# Designing a minibinder for an Enterococcus BRCT domain

The target is a BRCT domain-containing protein from Enterococcus.

Target sequence: MNQKYLVFTGTLSTMTRKQAQALVVALGGESQTSVTKQTTHLVIGASRPTLFDESHSFKYQMVEKMKNDGQTIQCIDERAFLEGAITELQRRVRNL

Starting minibinder: NMIGKLAEKYLKKVFKYLKEVMKKVKSNDIKVLAKLGKLMTKSSKLLSKVEDLRDEYPESFSKKLNDAFNEAVSLFVDTSAAYKKKIKELQ

Modelled complex:
């Protein structure tokens, strides 16, 4: 996960937010609390909004605005996040 | 409800910052406008923190607290648009 700057929104089903953030760091990425010009990925977990209508989250709205301004940000789900982690672990095994 | 009180504290700061931005956004003083940009960044970080608290502790968010959060997000969007418009006018 080198050079990946990840922000999380919503709830993951397989682990806590803190565990996911720690996994990112362990695999050489950076976990961000808010969306910035450095952000490369938004990980979208299952949302539990009680009052949201058409928007998923504040972070999602910020990501959409930054993409409209020309920033490359990938919105990925929990499966894609985990597959990325698996790929990095496989790379490390190959380089033992 | 300590999580709800923390979220309320963050939202009060966001409203305070956004009110200051709207009050001063018509200034032509570049130093004033630079400060307003910092207030926008601080507001964005606080809103992200409130969203994280709601994601982790949804049961701590009353209807009133969720309404206040949505109001703060709406005000942030409007305030950001006003700030960006002013910055473009000076370029």
């Amino acid at each position: 996960m080198n050079q990946k700057y990840l922000v999380f929104t919503g709830t993951l089903s397989t682990m806590t937010r803190k565990q996911a953030q720690a996994l990112v760091v362990a695999l050489g990425g950076e976990s961000q609390t808010s969306v910035t010009k450095q952000t490369t990925h938004l990980v979208i977990g299952a949302s539990r909004p009680t009052l949201f209508d058409e928007s998923h989250s504040f972070k999602y709205q910020m990501v959409e605005k930054m993409k409209n301004d020309g920033q490359t940000i990938q919105c990925i789900d929990e499966r894609a996040f985990l597959e990325g982690a698996i790929t990095e672990l496989q790379r490390r095994v190959r380089n033992l | 409800n300590m999580i709800g009180k923390l979220a309320e504290k963050y939202l009060k700061k966001v409203f305070k910052y956004l009110k200051e931005v709207m009050k001063k956004v018509k200034s032509n003083d570049i130093k004033v406008l630079a400060k307003l940009g910092k207030l926008m960044t601080k507001s964005s970080k606080l809103l992200s923190k409130v969203e994280d608290l709601r994601d982790e502790y949804p049961e701590s968010f009353s209807k009133k607290l969720n309404d206040a959060f949505n109001e703060a997000v709406s005000l942030f969007v409007d305030t950001s648009a006003a700030y960006k418009k002013k910055i473009k006018e000076l370029q």

Every structure and binding outcome here is a computed prediction, not a measurement.

## Helix 2 and the target's Phe58

Round 1 sets S44I against the starting design, and predicted binding favors the variant. Ser44, on the binder's helix 2, only grazes the target's Phe58 and Met62, while isoleucine settles against both. A larger, nonpolar side chain probably suits these greasy neighbors better than a small hydroxyl does. The variant becomes the incumbent, the best design so far and the base for the next change.

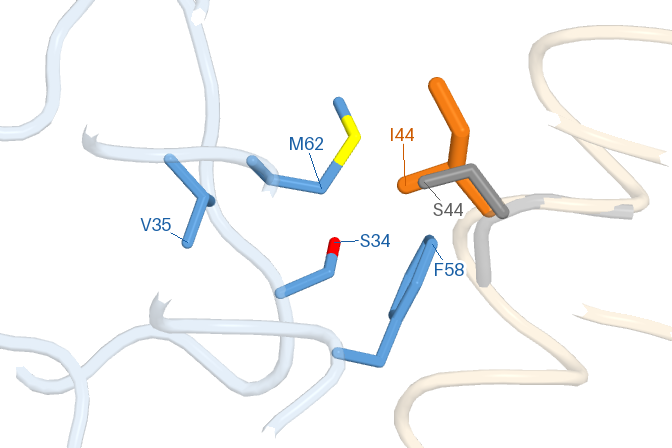
S44I beside the target's Phe58 and Met62, with the old side chain in gray, the new one in orange and target residues in blue. These views use one predicted model apiece and draw its polar contacts as dashes; the text follows the consensus of the predictions, so the two can differ.

Round 2 makes the change E51D, and the result is a steep decline in predicted binding. The binder's Glu51, also on helix 2, hydrogen bonds to the target's Thr9 and Ser57 and to the backbone of Phe58 and Lys59. Aspartate keeps the backbone bonds but loses those to Thr9 and Ser57. The charge is the same, so the shorter reach is the likely problem. Glu51 stays.

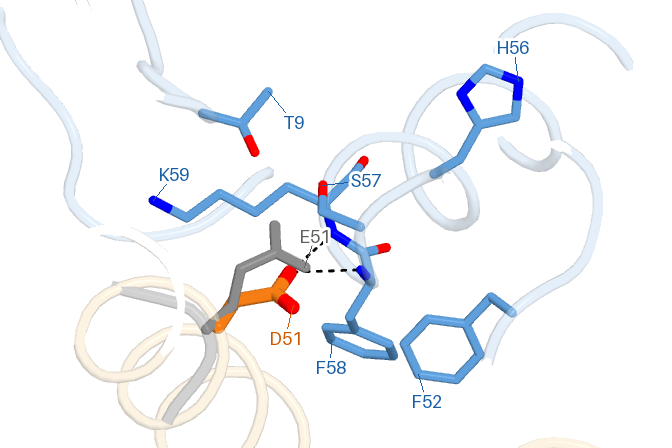
E51D with the target's Thr9, Ser57, Phe58 and Lys59.

In round 3, the prediction is that L47D makes the binder far worse at holding the target. Leucine and aspartate both lie against the target's Phe58, and the binder's Ser48 even gains a hydrogen bond to the target's Ser34. But pressing a carboxylate against an aromatic ring strips away water with little in return, which may explain the loss. The change is dropped.

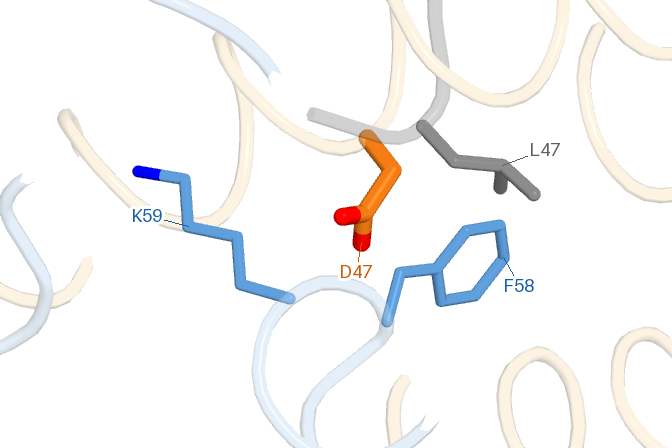
L47D with the target's Phe58 and Lys59.

In silico, round 4's E51I should lower affinity sharply. The variant cannot be placed reliably on the target, so there are no new contacts to read. Isoleucine's side chain can make none of glutamate's hydrogen bonds, a plausible cause. The incumbent stands.

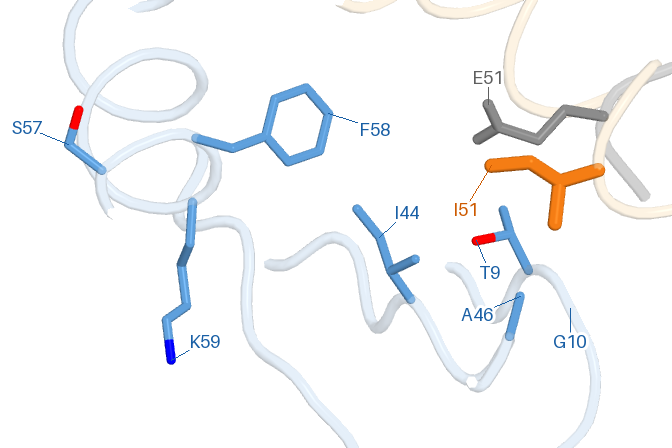
E51I with the target's Thr9, Gly10, Ser57, Phe58 and Lys59.

## Helix 3 aromatics and the target's Ser34 loop

Round 5 compares F76I with the incumbent, and the predicted advantage goes to the incumbent. Phe76, on the binder's helix 3, spans the target's Phe58 and Met62, whereas isoleucine reaches only Phe58. A new contact between the binder's Asn66 and the target's Phe52 does not make up the difference. The broad ring seems to be what covers this patch, and it stays.

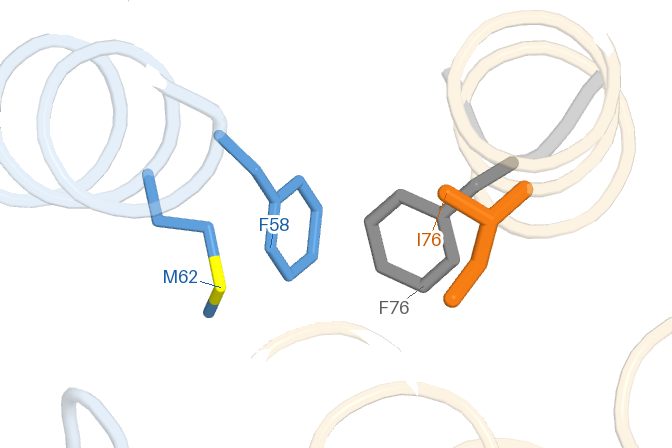
F76I with the target's Phe58 and Met62.

Round 6 brings F69I, also on helix 3, and modelled binding is essentially unchanged. The binder's Phe69 only brushes the target's Phe58, and isoleucine makes no lasting contact. The same substitution that hurts at position 76 costs little here, presumably because there is little to lose. The incumbent keeps its place.

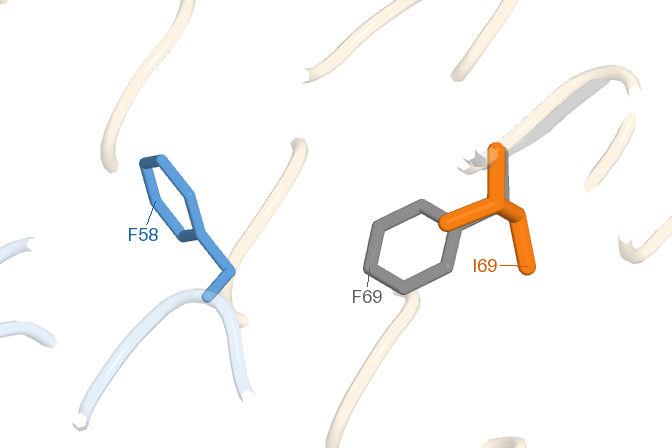
F69I with the target's Phe58.

According to the prediction, S48G in round 7 weakens the binder's hold. Ser48, on helix 2, rests against Ser34 in a target loop. Glycine gives up that contact and only skims the target's Phe58 and Lys59. It also tends to loosen helices, so either effect could contribute. Ser48 is kept.

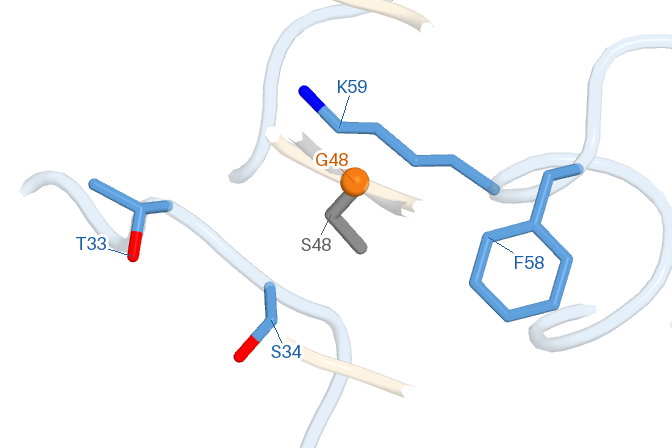
S48G with the target's Thr33, Ser34, Phe58 and Lys59.

## The charged side chains

Round 8 tries D52Q, which is expected to reduce affinity greatly. Asp52, on the binder's helix 2, forms salt bridges with the target's Arg17 and Lys59. With glutamine there, the model finds no convincing arrangement of the complex. A neutral amide can hydrogen bond but cannot offset two positive neighbors, so the lost charge is a likely culprit. Asp52 remains.

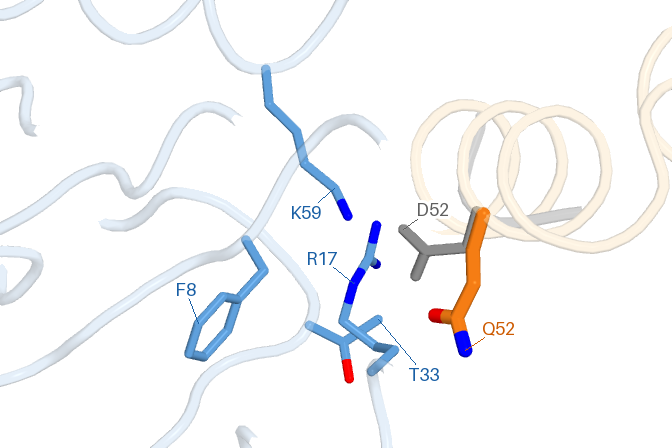
D52Q with the target's Phe8, Arg17, Thr33 and Lys59.

Round 9 puts K84D up against the incumbent, and the variant comes out ahead in predicted binding. Lys84, on the binder's helix 3, makes a salt bridge with the target's Asp69. Aspartate switches partners and pairs with the target's Lys65. Trading one bridge for another does not by itself explain the gain, though removing a positive charge near Lys65 may help. The new incumbent carries S44I/K84D.

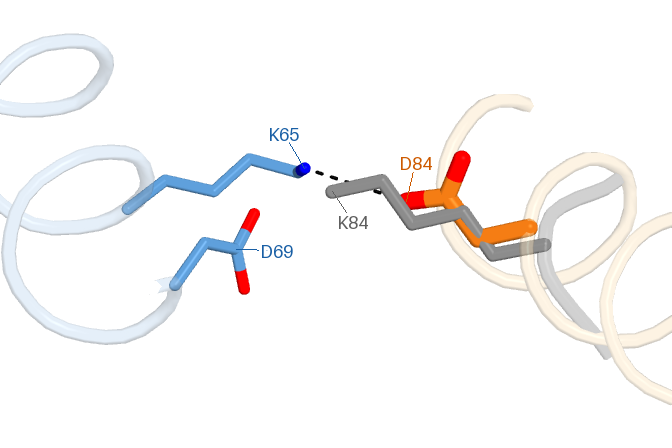
K84D with the target's Lys65 and Asp69.

The change in round 10 is D55Q, and computed binding falls a long way. Asp55, on the binder's helix 2, sits against the target's Gly10, hydrogen bonds to its backbone and forms a salt bridge with Arg17. The glutamine variant has no dependable bound structure. Being longer and neutral, glutamine probably fails on both fit and charge. It is not adopted.

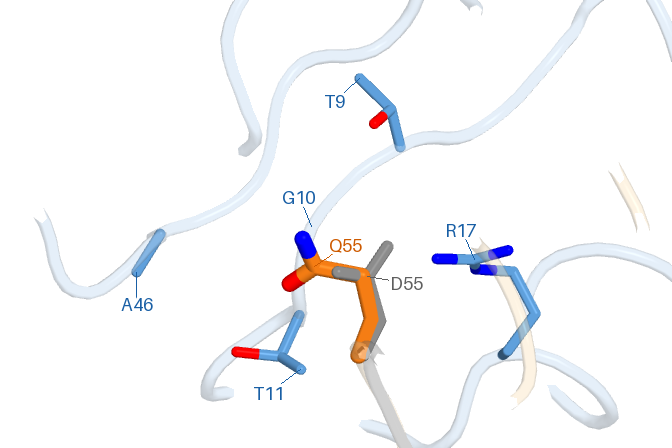
D55Q laid onto the earlier design's pose, with the target's Thr9, Gly10, Thr11 and Arg17.

Round 11's E51G is predicted to leave the binder much less able to hold the target. As with isoleucine, no trustworthy complex emerges. Glycine has no side chain to clash with anything, which suggests that losing glutamate's bonds to the target's Thr9, Ser57 and nearby backbone is damaging in itself. The incumbent is unchanged.

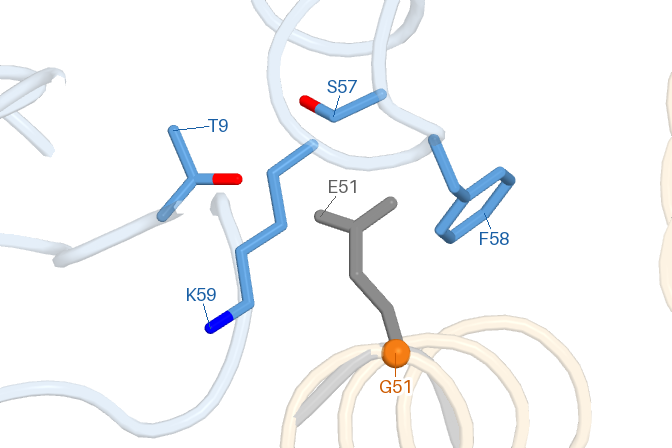
E51G laid onto the earlier design's pose, with the target's Thr9, Ser57, Phe58 and Lys59.

## Along the target's Lys65 helix and back to Ser34

In silico, V77F in round 12 should raise affinity. In the incumbent, Val77 on helix 3 makes only glancing contact with the target's Gln61. Phenylalanine lies across Phe58, Gln61, Met62 and Lys65 on the target helix, and the binder's Glu51 also draws up against the target's Lys59. The ring appears to cover surface that valine leaves open, including the nonpolar stems of polar side chains. The incumbent is now S44I/V77F/K84D.

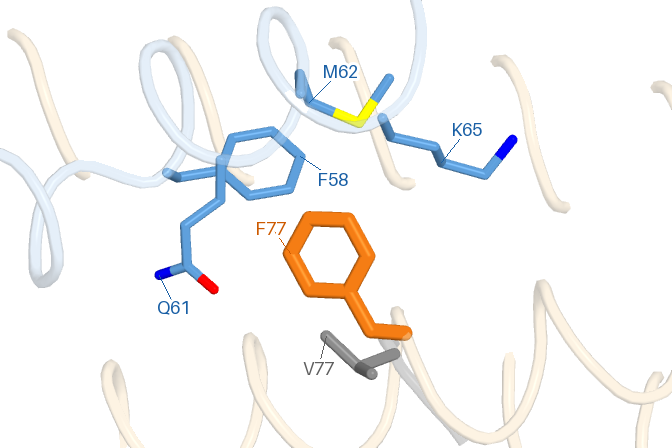
V77F with the target's Phe58, Gln61, Met62 and Lys65.

Round 13 tests S48G against this newer incumbent, and predicted binding favors the incumbent. Once more, glycine trades the contact with the target's Ser34 for faint ones with Phe58 and Lys59. The added ring on helix 3 does not seem to make Ser48 dispensable, and the serine stays.

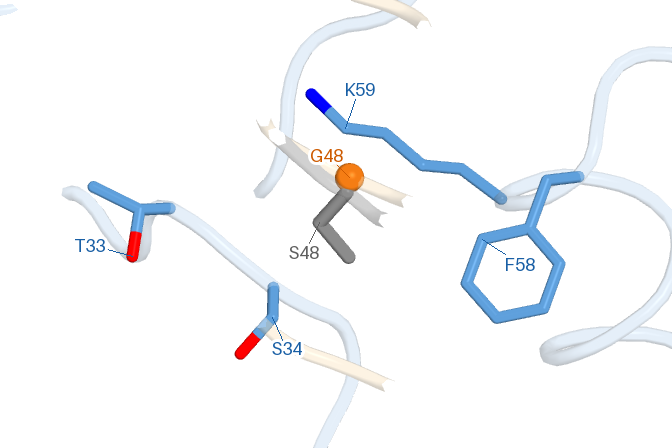
S48G with the target's Thr33, Ser34, Phe58 and Lys59.

Round 14 introduces D84P, with no real change in predicted binding. Proline loses the salt bridge to the target's Lys65 and makes no stable contact of its own, while the binder's Lys88 ends up near that same positive residue. The contacts would suggest a loss, so the bridge may be worth little in this design. Round 9's gain could owe more to removing lysine than to adding aspartate. Asp84 is retained.

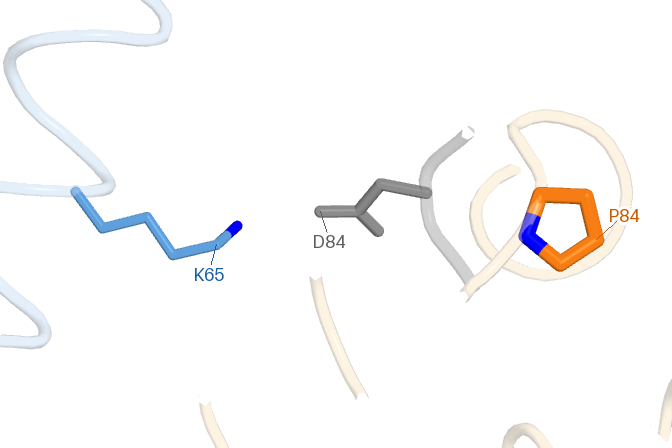
D84P with the target's Lys65.

## Helix 2, from the target's Gly10 to Phe58

By the prediction, round 15's D55M makes the binder much worse at holding the target. Aspartate's bond to the target's Gly10 backbone and its bridge to Arg17 both vanish. Methionine only flits past the target's Thr9, Gly10, Thr11, Ser47, Arg48 and Ser57, and the binder's Glu51 loses its hydrogen bond to Thr9. A long, neutral side chain seems a poor match for this polar site and may unsettle its neighbor too. Asp55 stays.

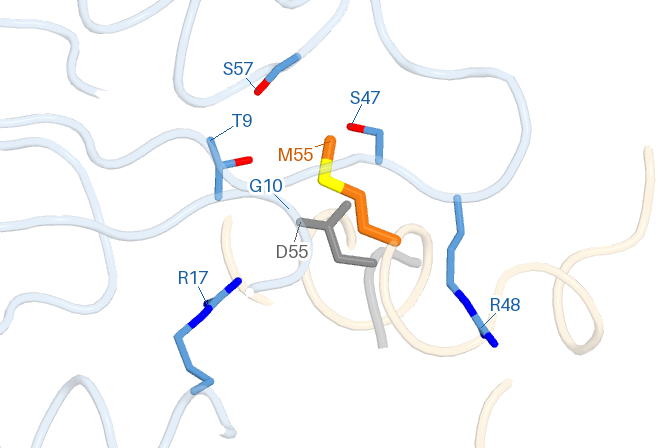
D55M with the target's Thr9, Gly10, Arg17, Ser47, Arg48 and Ser57.

Round 16 returns to D55Q, which should cut modelled affinity severely. Again the variant has no reliable placement. Polar glutamine and nonpolar methionine both fare badly here, which points to what they share: extra length and no negative charge to offer the target's Arg17. The incumbent carries on.

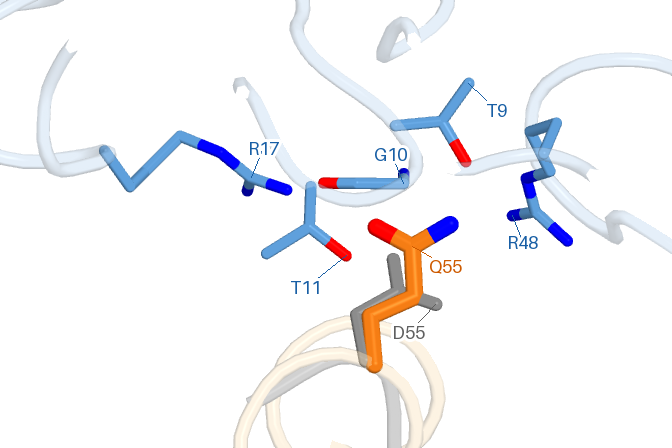
D55Q laid onto the earlier design's pose, with the target's Thr9, Gly10, Arg17 and Arg48.

Round 17 weighs E51M against the incumbent, which wins by a wide predicted margin. The model cannot settle on a bound structure. Methionine roughly matches glutamate's length but lacks the oxygens that bond to the target's Thr9, Ser57 and the backbone of Phe58 and Lys59. Reach alone is apparently not enough, and Glu51 remains.

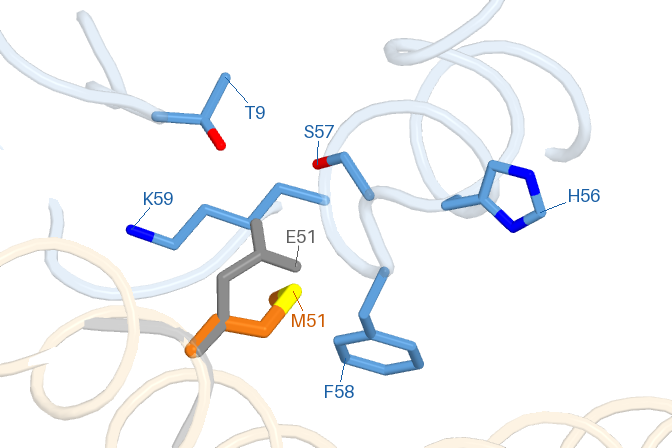
E51M laid onto the earlier design's pose, with the target's Thr9, Ser57, Phe58 and Lys59.

Round 18 makes the change L47F, and predicted binding declines. Phenylalanine meets the target's Phe58 just as leucine does, but the binder's Ile44 loses contact with the target's Met62. The bulkier ring may be nudging its neighbor out of position. Taken with round 3, this suggests that position 47 needs both nonpolar character and moderate size. Leu47 is kept.

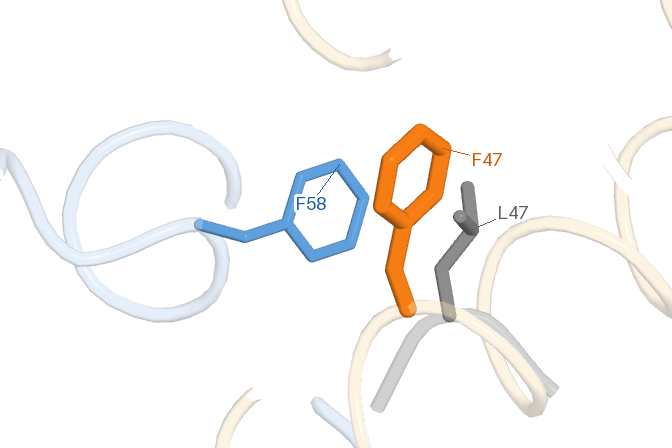
L47F with the target's Phe58.

Round 19 revisits E51D, and the prediction is a weaker hold, though the drop is milder than in round 2. Aspartate again bonds to the backbone of the target's Phe58 and Lys59 but misses Thr9 and Ser57, and it loses glutamate's snug fit against Lys59. The contacts do not explain the smaller penalty. Glu51 stays.

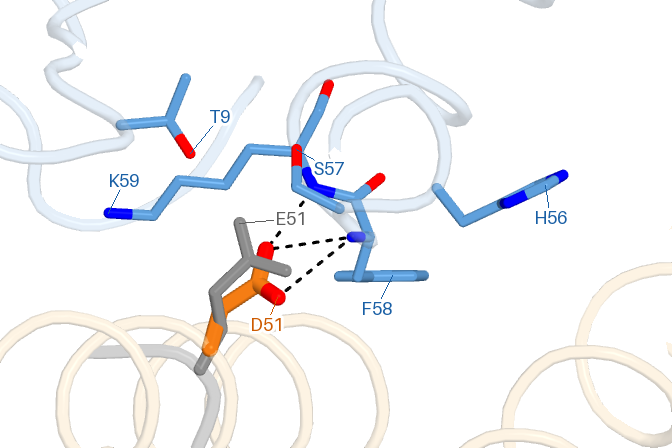
E51D with the target's Thr9, His56, Ser57, Phe58 and Lys59.

## The whole interface

The best design overall is S44I/V77F/K84D. It is predicted to bind far better than the starting design, and its interface is modelled with confidence.

Final sequence: NMIGKLAEKYLKKVFKYLKEVMKKVKSNDIKVLAKLGKLMTKSIKLLSKVEDLRDEYPESFSKKLNDAFNEAVSLFFDTSAAYDKKIKELQ

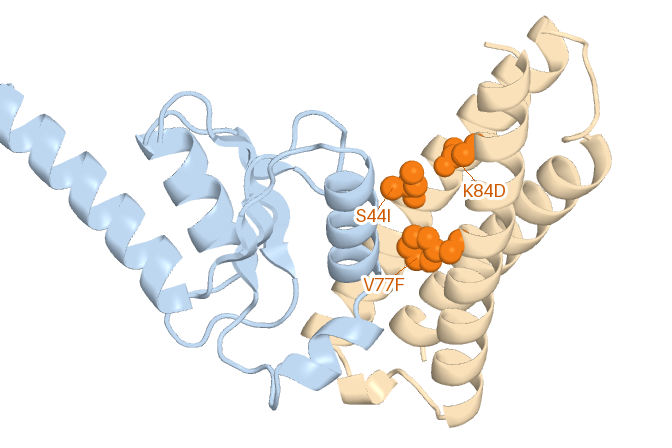
The final complex, with the target in pale blue, the binder in pale orange and side chains that differ from the start as orange spheres.

The predictions favor a binder with acidic side chains at three positions on helix 2. Glu51 has the reach and the carboxylate to link the target's Thr9 and Ser57 with the backbone of Phe58 and Lys59. Asp52 pairs with the target's Arg17 and Lys59, and Asp55 joins Arg17 to the Gly10 backbone. Every replacement tried at these positions lowers predicted binding, usually by a lot, so avoid removing their charge or shortening Glu51.

Next to them, the predictions favor close nonpolar cover over the target's Phe58 and Met62. The binder supplies it with isoleucine at 44, leucine at 47 and phenylalanine at 76 and 77, with Val73 also against Phe58. Size has to match the spot: a ring helps at 77 and beats isoleucine at 76, but does worse than leucine at 47, where a negative charge is especially costly.

At the edges, the binder's position 48 prefers serine to glycine beside the target's Ser34. Position 69 accepts phenylalanine or isoleucine. At 84, aspartate and proline do about equally well, and the predictions favor avoiding the original lysine.